# Design review of an antibody Fv against a RidA family protein

A lone tryptophan stands out at this site on a RidA family protein, on a surface made mostly of loops and rich in aspartate and glutamate. The binder is an antibody Fv with a heavy chain (HC) and a light chain (LC), each numbered sequentially rather than by an antibody scheme. All structures and binding effects here are computed and would have to be confirmed by experiment.

Target sequence: MGKRGLGKVVHAGREMVWGKGAVAGGFVFLSGAEARADDTDDPVEGVAAQSELALERIKARLEEAGARLDDVVKFVWYLTDRALEQEFYAARDGWLARHAPKLLAERSYASTLLIVGLAKPEMLVEIDCIAWLGVDSRG

Starting design: VH: QVQLQQSGAELSKPGASVKMSCKASGYTFTSYVIHWIKQRPGQGLEWIGYILPYNGKTEYNQNFKDKATLTADKSSSTAYMELSSLTSEDSAVYYCARFSTTRSYWGQGTTLTVSS VL: DIQLTQSPSSLAVSAGDNVTMSCKSSQSLFDYDIYTFDLAWYQQKPGQSPKLLIYWHDDRASGVPDRFTGSGSGTDFTLTISRVQVEDLAIYYCHQDYRGDTFGGGTKLEIK

Predicted complex (target, then binder):
């Protein structure tokens, strides 16, 4: 029994062939979080709102796994256009300052930003992360 | 409800340009691409391209890259297509559309007639 | 570019008949994320804009009668209309959005 899944992603009423994430060896691996409305397949407006929704989904999925944002060890940020970087940074850093101030202050996670194409032309941002569940054992 | 209302029929001469419109309502205009599709009389549907009004990003079918120019006006929730250097082969009905996985939304079409 | 070839270009049948029409893609439309095919079918009645019938090759859009059935795999797709009714007079188009957007040439259905 080496791993535990977090359940399936549902998209436009259809279960995807991948899950929300997996827990294995004390790590939580999340699938990329998208900023689409769950029931319509439609993205929310603008990179700031999409970033905040994606981060809210990450937070919820971490909680399903028994983790917190402070347990994150790696983020990967995917943007579709370099011109979106400053608006994205403002939204991301503002959201983290509100929801994970300790993580932000300690700089205790690795980070990669990529400029890439995403599944739909309306998608501007996608975010994934890895967390470590063993944080509370550090005495 | 989502509605795409297109501008009225156009009659143009060869060599001229024409600009037609697609006014969107019932949804957040800037969040979705607007596709444009050509249909010549008795012919099938041909994809022209799309525009994302949020940032003006466009993609074009290679066959239309020098023919069509897509723009959008966020303040009026209206997408535009300009066709240049008109020929009789440009005579067609032109649709704007918003595609979703489980639904599609089409304008009523704009008929362009190019005649000398 | 992905090409979609529809056949036949037209057919005429009697009301109550079953009809089948084909759409062939120049390359696979398999979408690994949803483990199915990015192929849709549209109906365009005379004087109307196209209307979505089938998405993901075999899922019916809301409000579409169950006599419309999509099927196929890989590059070969089929729309079947059971017990054709007079109101089914239309041109039927397949469409892919796996890479870019492409429509087939259409199949015109006439009712004798």
């Amino acid at each position: 029994m080496g791993k535990r899944g977090l359940g399936k992603v549902v998209h436009a009423g259809r279960e995807m062939v991948w899950g929300k994430g997996a827990v294995a060896g004390g790590f939580v691996f999340l699938s990329g979080a998208e900023a689409r409305a769950d029931d319509t397949d439609d993205p929310v407006e603008g990179v700031a709102a999409q970033s905040e929704l994606a981060l809210e989904r990450i937070k919820a999925r971490l909680e399903e796994a028994g983790a917190r944002l402070d347990d994150v060890v790696k983020f990967v940020w995917y943007l579709t256009d370099r011109a979106l970087e400053q608006e994205f940074y403002a939204a991301r850093d503002g959201w983290l300052a509100r929801h994970a101030p300790k993580l932000l202050a300690e700089r205790s996670y690795a980070s990669t930003l990529l400029i890439v194409g995403l599944a739909k032309p309306e998608m501007l941002v996608e975010i994934d992360c890895i967390a470590w569940l063993g944080v509370d054992s550090r005495g | 409800q989502v509605q795409l209302q297109q501008s009225g029929a156009e009659l143009s001469k060869p060599g001229a340009s024409v600009k037609m419109s697609c006014k969107a309502s019932g949804y957040t205009f800037t969040s979705y691409v607007i596709h444009w599709i050509k249909q010549r009389p008795g012919q099938g549907l041909e994809w022209i391209g799309y525009i994302l009004p949020y940032n003006g990003k466009t993609e074009y079918n290679q066959n239309f890259k020098d023919k069509a120019t897509l723009t959008a006006d966020k303040s009026s929730s209206t997408a535009y297509m300009e066709l240049s250097s008109l020929t009789s082969e440009d005579s067609a009905v032109y649709y704007c559309a918003r595609f979703s996985t489980t639904r599609s939304y089409w304008g009523q079409g704009t008929t362009l007639t190019v005649s000398s | 570019d992905i090409q979609l070839t529809q056949s036949p270009s037209s057919l005429a049948v009697s009301a109550g008949d079953n009809v089948t029409m084909s759409c062939k893609s120049s390359q696979s439309l398999f979408d690994y994320d949803i483990y199915t095919f990015d192929l849709a079918w549209y109906q365009q009645k005379p004087g109307q804009s196209p209307k979505l019938l089938i998405y993901w090759h075999d899922d019916r859009a809301s409000g579409v009668p169950d006599r419309f059935t999509g099927s196929g795999s890989g590059t070969d797709f089929t729309l079947t209309i059971s017990r054709v009714q007079v109101e089914d007079l239309a041109i039927y188009y397949c469409h892919q959005d796996y890479r870019g957007d492409t429509f087939g040439g259409g199949t015109k259905l006439e009712i004798k």

Each candidate is built on and compared with the template, the best design so far.

1. The candidate changes HC Leu52 to Val in CDR-H2 and LC Asp33 to Asn in CDR-L1. The leucine rests against target Glu122, and the aspartate against target Trp18. The pair is predicted to be strongly deleterious, and the starting design remains the template. No reliable binding arrangement emerges, so contacts cannot show which change is responsible.

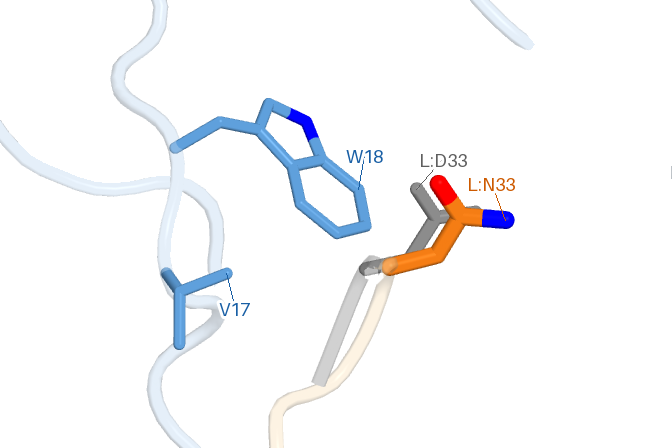
LC Asp33 to Asn beside target Val17 and Trp18, with the old side chain in gray, the new one in orange and target residues in blue. The close-ups each come from a single predicted structure, whose polar contacts are dashed; the text follows the consensus of the predictions, so the two can differ.

2. Next come HC Ser31 to Arg in CDR-H1 and LC Tyr35 to Lys in CDR-L1. The serine grazes target Val44, Glu45 and Glu122, while the tyrosine lies against target Val17. This candidate underperforms in silico and is set aside. The arginine hydrogen-bonds to the backbone of target Pro43, the lysine still meets Val17, and LC Asp58 gains a salt bridge to target Arg14. These apparent gains leave the result unexplained.

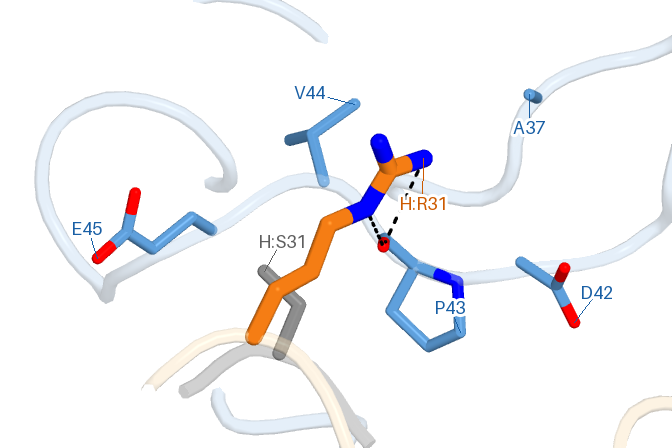
HC Ser31 to Arg, with target Asp42, Pro43, Val44 and Glu45.

3. HC Val33 to Ile in CDR-H1 is paired with HC Leu52 to Ile. Both original residues contact target Glu122, the valine also through a backbone hydrogen bond, and the valine meets target Pro121 as well. The combination is predicted to destabilize the complex severely and is dropped. Its placement on the target is too uncertain to interpret, though this patch may be sensitive to side-chain shape.

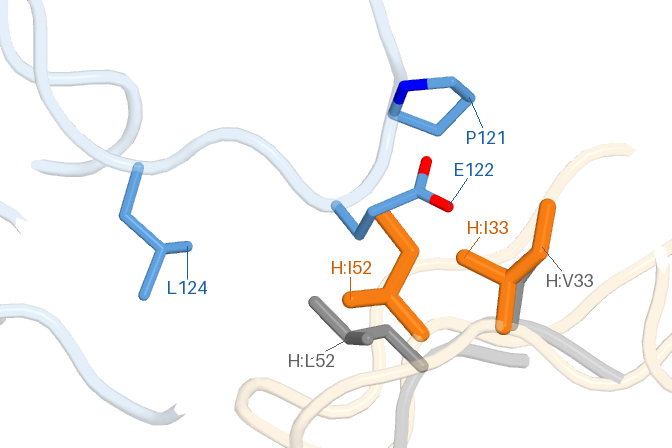
HC Val33 to Ile and HC Leu52 to Ile, near target Pro121, Glu122 and Leu124.

4. A single change, HC Tyr32 to Val, replaces a CDR-H1 ring that lies against target Asp42 and Pro43. It is predicted to be beneficial, and the candidate becomes the template. Valine keeps the Pro43 contact, HC Thr28 gains backbone and side-chain hydrogen bonds to Asp42, and HC Thr30 settles against target Glu45. The smaller side chain probably lets the loop bring a polar partner to the aspartate.

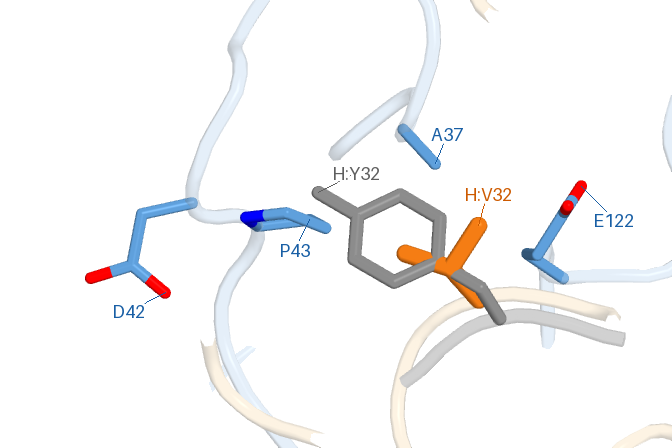
HC Tyr32 to Val, with target Ala37, Asp42, Pro43 and Glu122.

5. HC Arg98 to His alters the base of CDR-H3, where arginine hydrogen-bonds to the backbone of target Thr40 and Asp41 and leans on Asp41. In silico the candidate underperforms by a wide margin, so arginine stays. Histidine holds no lasting contact, and hydrogen bonds from HC Val33 to target Glu122 and from HC Tyr105 to Asp41 disappear. Shorter and mostly uncharged, it likely cannot engage this acidic loop as arginine does.

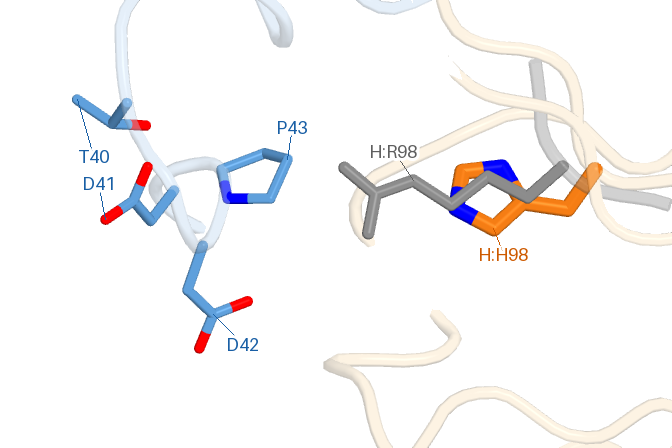
HC Arg98 to His, beside target Thr40, Asp41, Asp42 and Pro43.

6. This candidate combines HC Thr102 to Phe in CDR-H3 with LC Tyr35 to Gly. The threonine only brushes target Ala12, and the tyrosine rests on target Val17. Together they are predicted to stabilize the complex, and both enter the template. Phenylalanine sits against target Ala12 and Asp39, glycine scarcely reaches Val17, and LC Asp33 trades target Trp18 for a salt bridge to target Arg36. The benefit could come from the new ring, the altered CDR-L1 contacts or both.

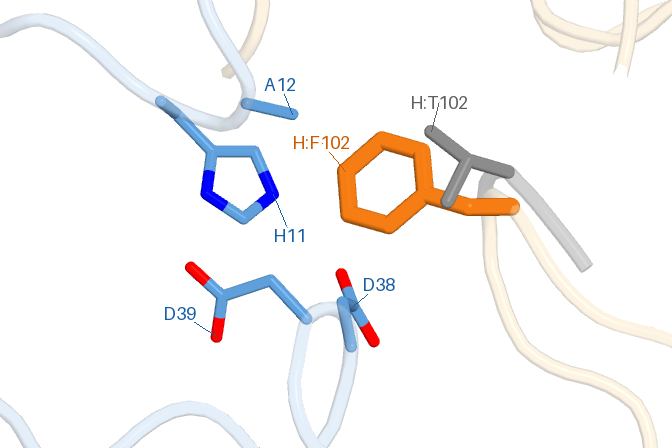
HC Thr102 to Phe, with target His11, Ala12, Asp38 and Asp39.

7. HC Tyr50 to Pro replaces a CDR-H2 side chain that lies against target Pro121. The change is predicted to be deleterious and is not kept. The new proline makes no persistent contact with the target. Aromatic rings pair well with proline rings, so losing that pairing is a plausible cause, as is strain in the binder's backbone.

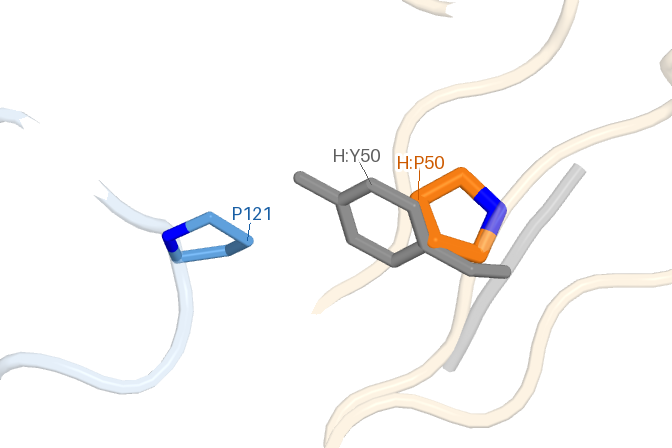
HC Tyr50 to Pro, next to target Pro121.

8. The changes are HC Val33 to Leu and HC Leu52 to Phe. The valine contacts target Pro121 and Glu122, with a backbone hydrogen bond to the latter, while HC Leu52 meets only Glu122. The candidate outperforms the template in silico and replaces it. HC Leu33 preserves the valine's interactions, HC Phe52 covers both Pro121 and Glu122, and HC Arg103 comes against target Asp41. Fuller nonpolar coverage of the proline may explain the gain, which cannot be assigned to either change alone.

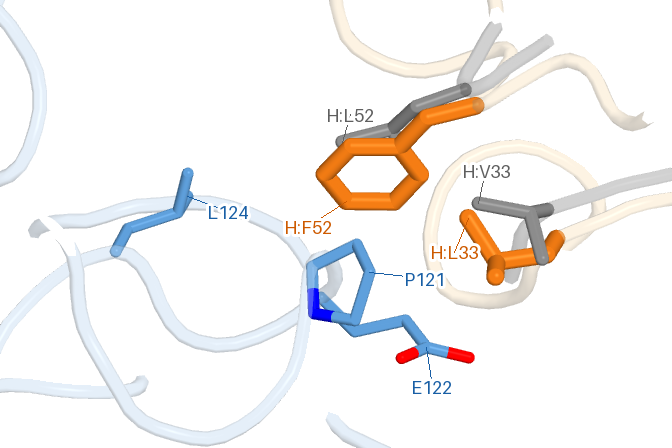
HC Val33 to Leu and HC Leu52 to Phe, near target Pro121, Glu122 and Leu124.

9. HC Arg98 to Thr comes with a framework change, LC Tyr55 to Ile. The arginine bonds to the backbone of target Thr40 and Asp41, and the tyrosine skims target Ala12. Predicted to be highly deleterious, the pair is discarded. Neither new residue keeps a target contact, and despite some new contacts elsewhere, HC Thr28 and Ser31 lose hydrogen bonds to target Asp42 and Pro43, respectively. Given candidate 5, the missing arginine is the likelier cause.

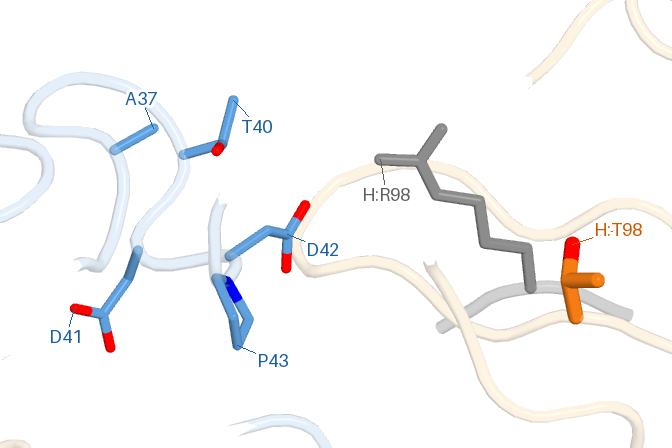
HC Arg98 to Thr, with target Thr40, Asp41, Asp42 and Pro43.

10. HC Leu33 to Phe and HC Phe52 to His alter two residues that each cover target Pro121 and Glu122. The candidate greatly underperforms in silico, leaving the template as it is. There is no dependable model of the complex to explain why. Crowding at HC position 33 and added polarity at HC position 52 are only possibilities.

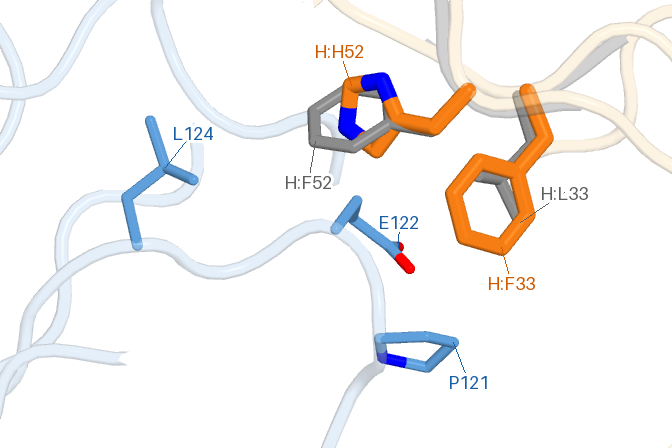
HC Leu33 to Phe and HC Phe52 to His, near target Pro121, Glu122 and Leu124.

11. HC Tyr54 to Arg in CDR-H2 accompanies LC Asp58 to Ile in CDR-L2. The tyrosine rests on target Gly46 and Leu124, and the aspartate forms a salt bridge with target Arg14. These changes are predicted to destabilize the complex greatly, and neither is kept. The new arginine forms salt bridges with target Glu45 and Glu87 and still meets Leu124, but isoleucine hardly reaches Arg14, and HC Ser31 and Leu33 lose hydrogen bonds. Those losses seem to outweigh the new charge pairs.

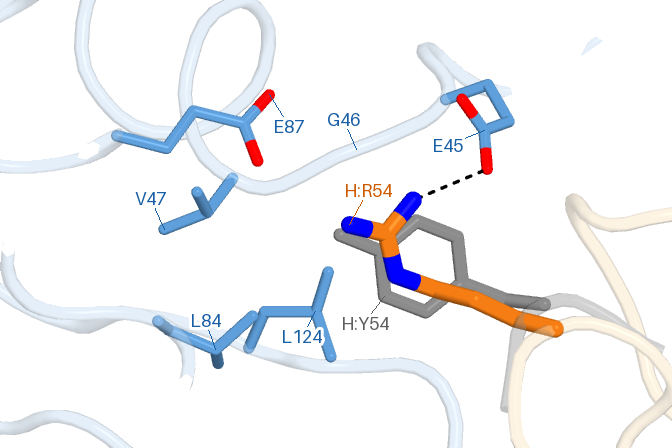
HC Tyr54 to Arg, among target Glu45, Gly46, Glu87 and Leu124.

12. Here HC Arg98 to Lys is joined by LC Asp33 to Ser. The arginine engages the backbone of target Thr40 and Asp41, and the aspartate pairs with target Arg36. The predicted effect is deleterious, so the template stands. Lysine instead forms a salt bridge with target Asp42, which loses its hydrogen bonds to HC Thr28. Serine gives up Arg36 and merely grazes target Met16, Trp18 and Ala119. Positive charge alone may not replace arginine's branched hydrogen-bonding group, although the lost LC salt bridge could also be responsible.

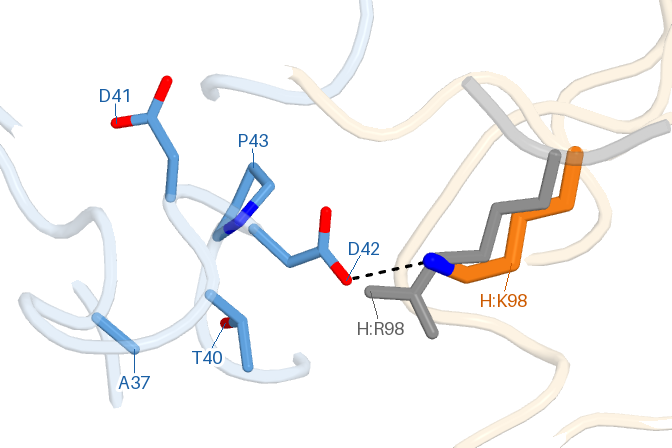
HC Arg98 to Lys, with target Thr40, Asp41, Asp42 and Pro43.

13. The candidate carries HC Thr101 to Met in CDR-H3 and LC Gly35 to Arg. The threonine hydrogen-bonds to both backbone and side chain of target Asp38, while the glycine lightly touches target Val17. It underperforms in silico and goes no further. Methionine lies against Asp38 without those bonds, and arginine meets Val17. Losing the threonine hydroxyl is a reasonable explanation, but a long basic residue at LC position 35, also present in candidate 2, may contribute.

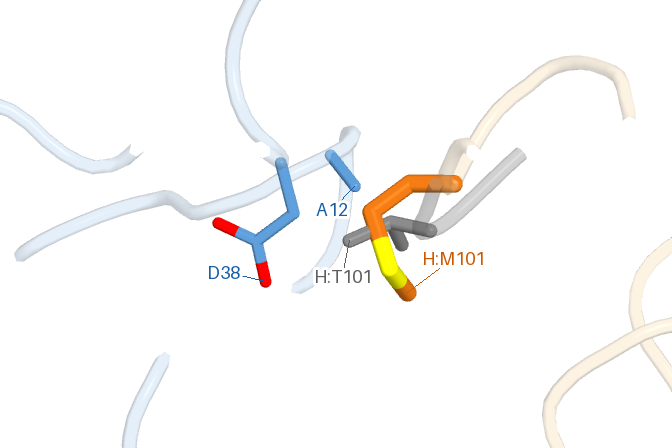
HC Thr101 to Met, beside target Ala12 and Asp38.

14. HC Thr28 to Trp changes a CDR-H1 residue that hydrogen-bonds to target Asp42 and contacts target Glu45. On its own, it is predicted to be strongly deleterious, and threonine is retained. Tryptophan keeps only the Glu45 contact. Hydrogen bonds from HC Ser31 to target Pro43 and Val44 also vanish, as does that from HC Leu33 to target Glu122, suggesting that the bulky ring displaces much of the loop.

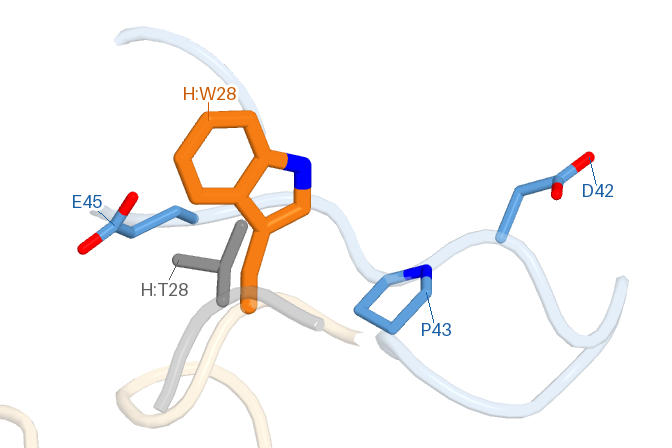
HC Thr28 to Trp, with target Asp42, Pro43 and Glu45.

15. HC Tyr27 to Asp in CDR-H1 is combined with HC Phe52 to Asn. The tyrosine brushes target Asp41 and Asp42, and the phenylalanine covers target Pro121 and Glu122. The candidate underperforms heavily in silico and is dropped. The new aspartate has no stable contact, asparagine only skims its patch, and HC Thr28 loses target Asp42 and Glu45, although CDR-H3 gains some contacts. Charge repulsion and lost nonpolar surface are both plausible causes.

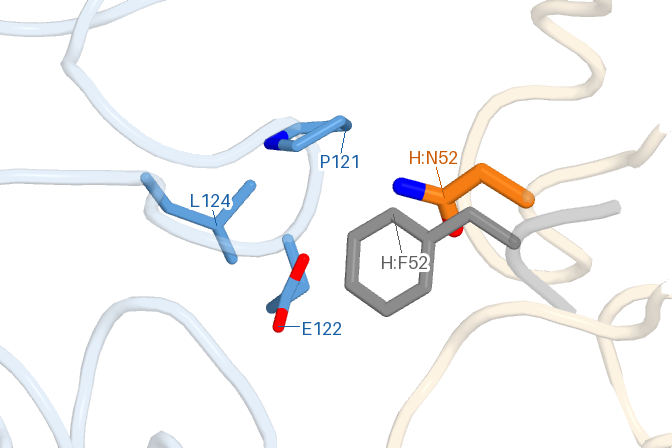
HC Phe52 to Asn, near target Pro121, Glu122 and Leu124.

The best design overall is candidate 8, which carries HC Tyr32 to Val, HC Val33 to Leu, HC Leu52 to Phe, HC Thr102 to Phe and LC Tyr35 to Gly. It far outperforms the starting design in silico, and its interface is modelled with confidence.

Final design: VH: QVQLQQSGAELSKPGASVKMSCKASGYTFTSVLIHWIKQRPGQGLEWIGYIFPYNGKTEYNQNFKDKATLTADKSSSTAYMELSSLTSEDSAVYYCARFSTFRSYWGQGTTLTVSS VL: DIQLTQSPSSLAVSAGDNVTMSCKSSQSLFDYDIGTFDLAWYQQKPGQSPKLLIYWHDDRASGVPDRFTGSGSGTDFTLTISRVQVEDLAIYYCHQDYRGDTFGGGTKLEIK

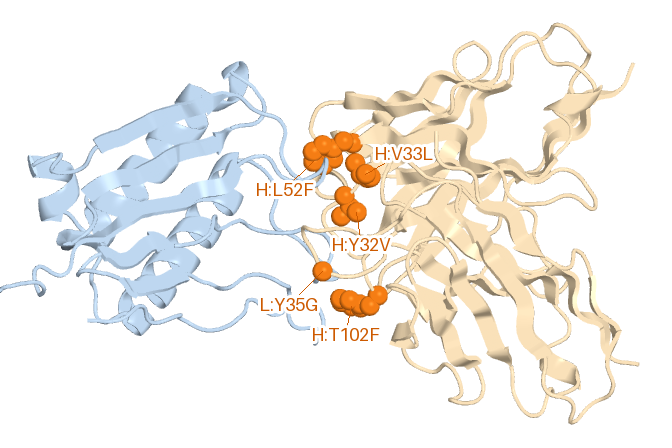
The final complex, with the target in pale blue, the binder in pale orange and side chains that differ from the start as orange spheres.

The predictions favor a binder that offers hydrogen bonds along the target's acidic loop from Asp38 to Glu45. Single changes give the clearest support for arginine at HC 98, a small polar threonine at HC 28 and a compact valine at HC 32. Threonine at HC 101 and phenylalanine at HC 102 also appear to suit this loop, though that evidence comes from paired changes.

Around target Pro121 and Glu122, the favored surface is largely nonpolar, with HC Tyr50 and the combination of HC Leu33 and Phe52, while HC Tyr54 covers target Leu124. The preferred LC has Asp58 and Asp59 facing target Arg14, Asp33 facing target Arg36, and glycine at position 35.

The predictions argue against replacing HC Arg98, adding bulk at HC 28 or putting proline at HC 50. More tentatively, they disfavor polar or beta-branched residues at HC 52, long basic residues at LC 35 and removal of the LC salt bridges. A new salt bridge or hydrogen bond is not enough to improve predicted binding when established contacts are lost in exchange.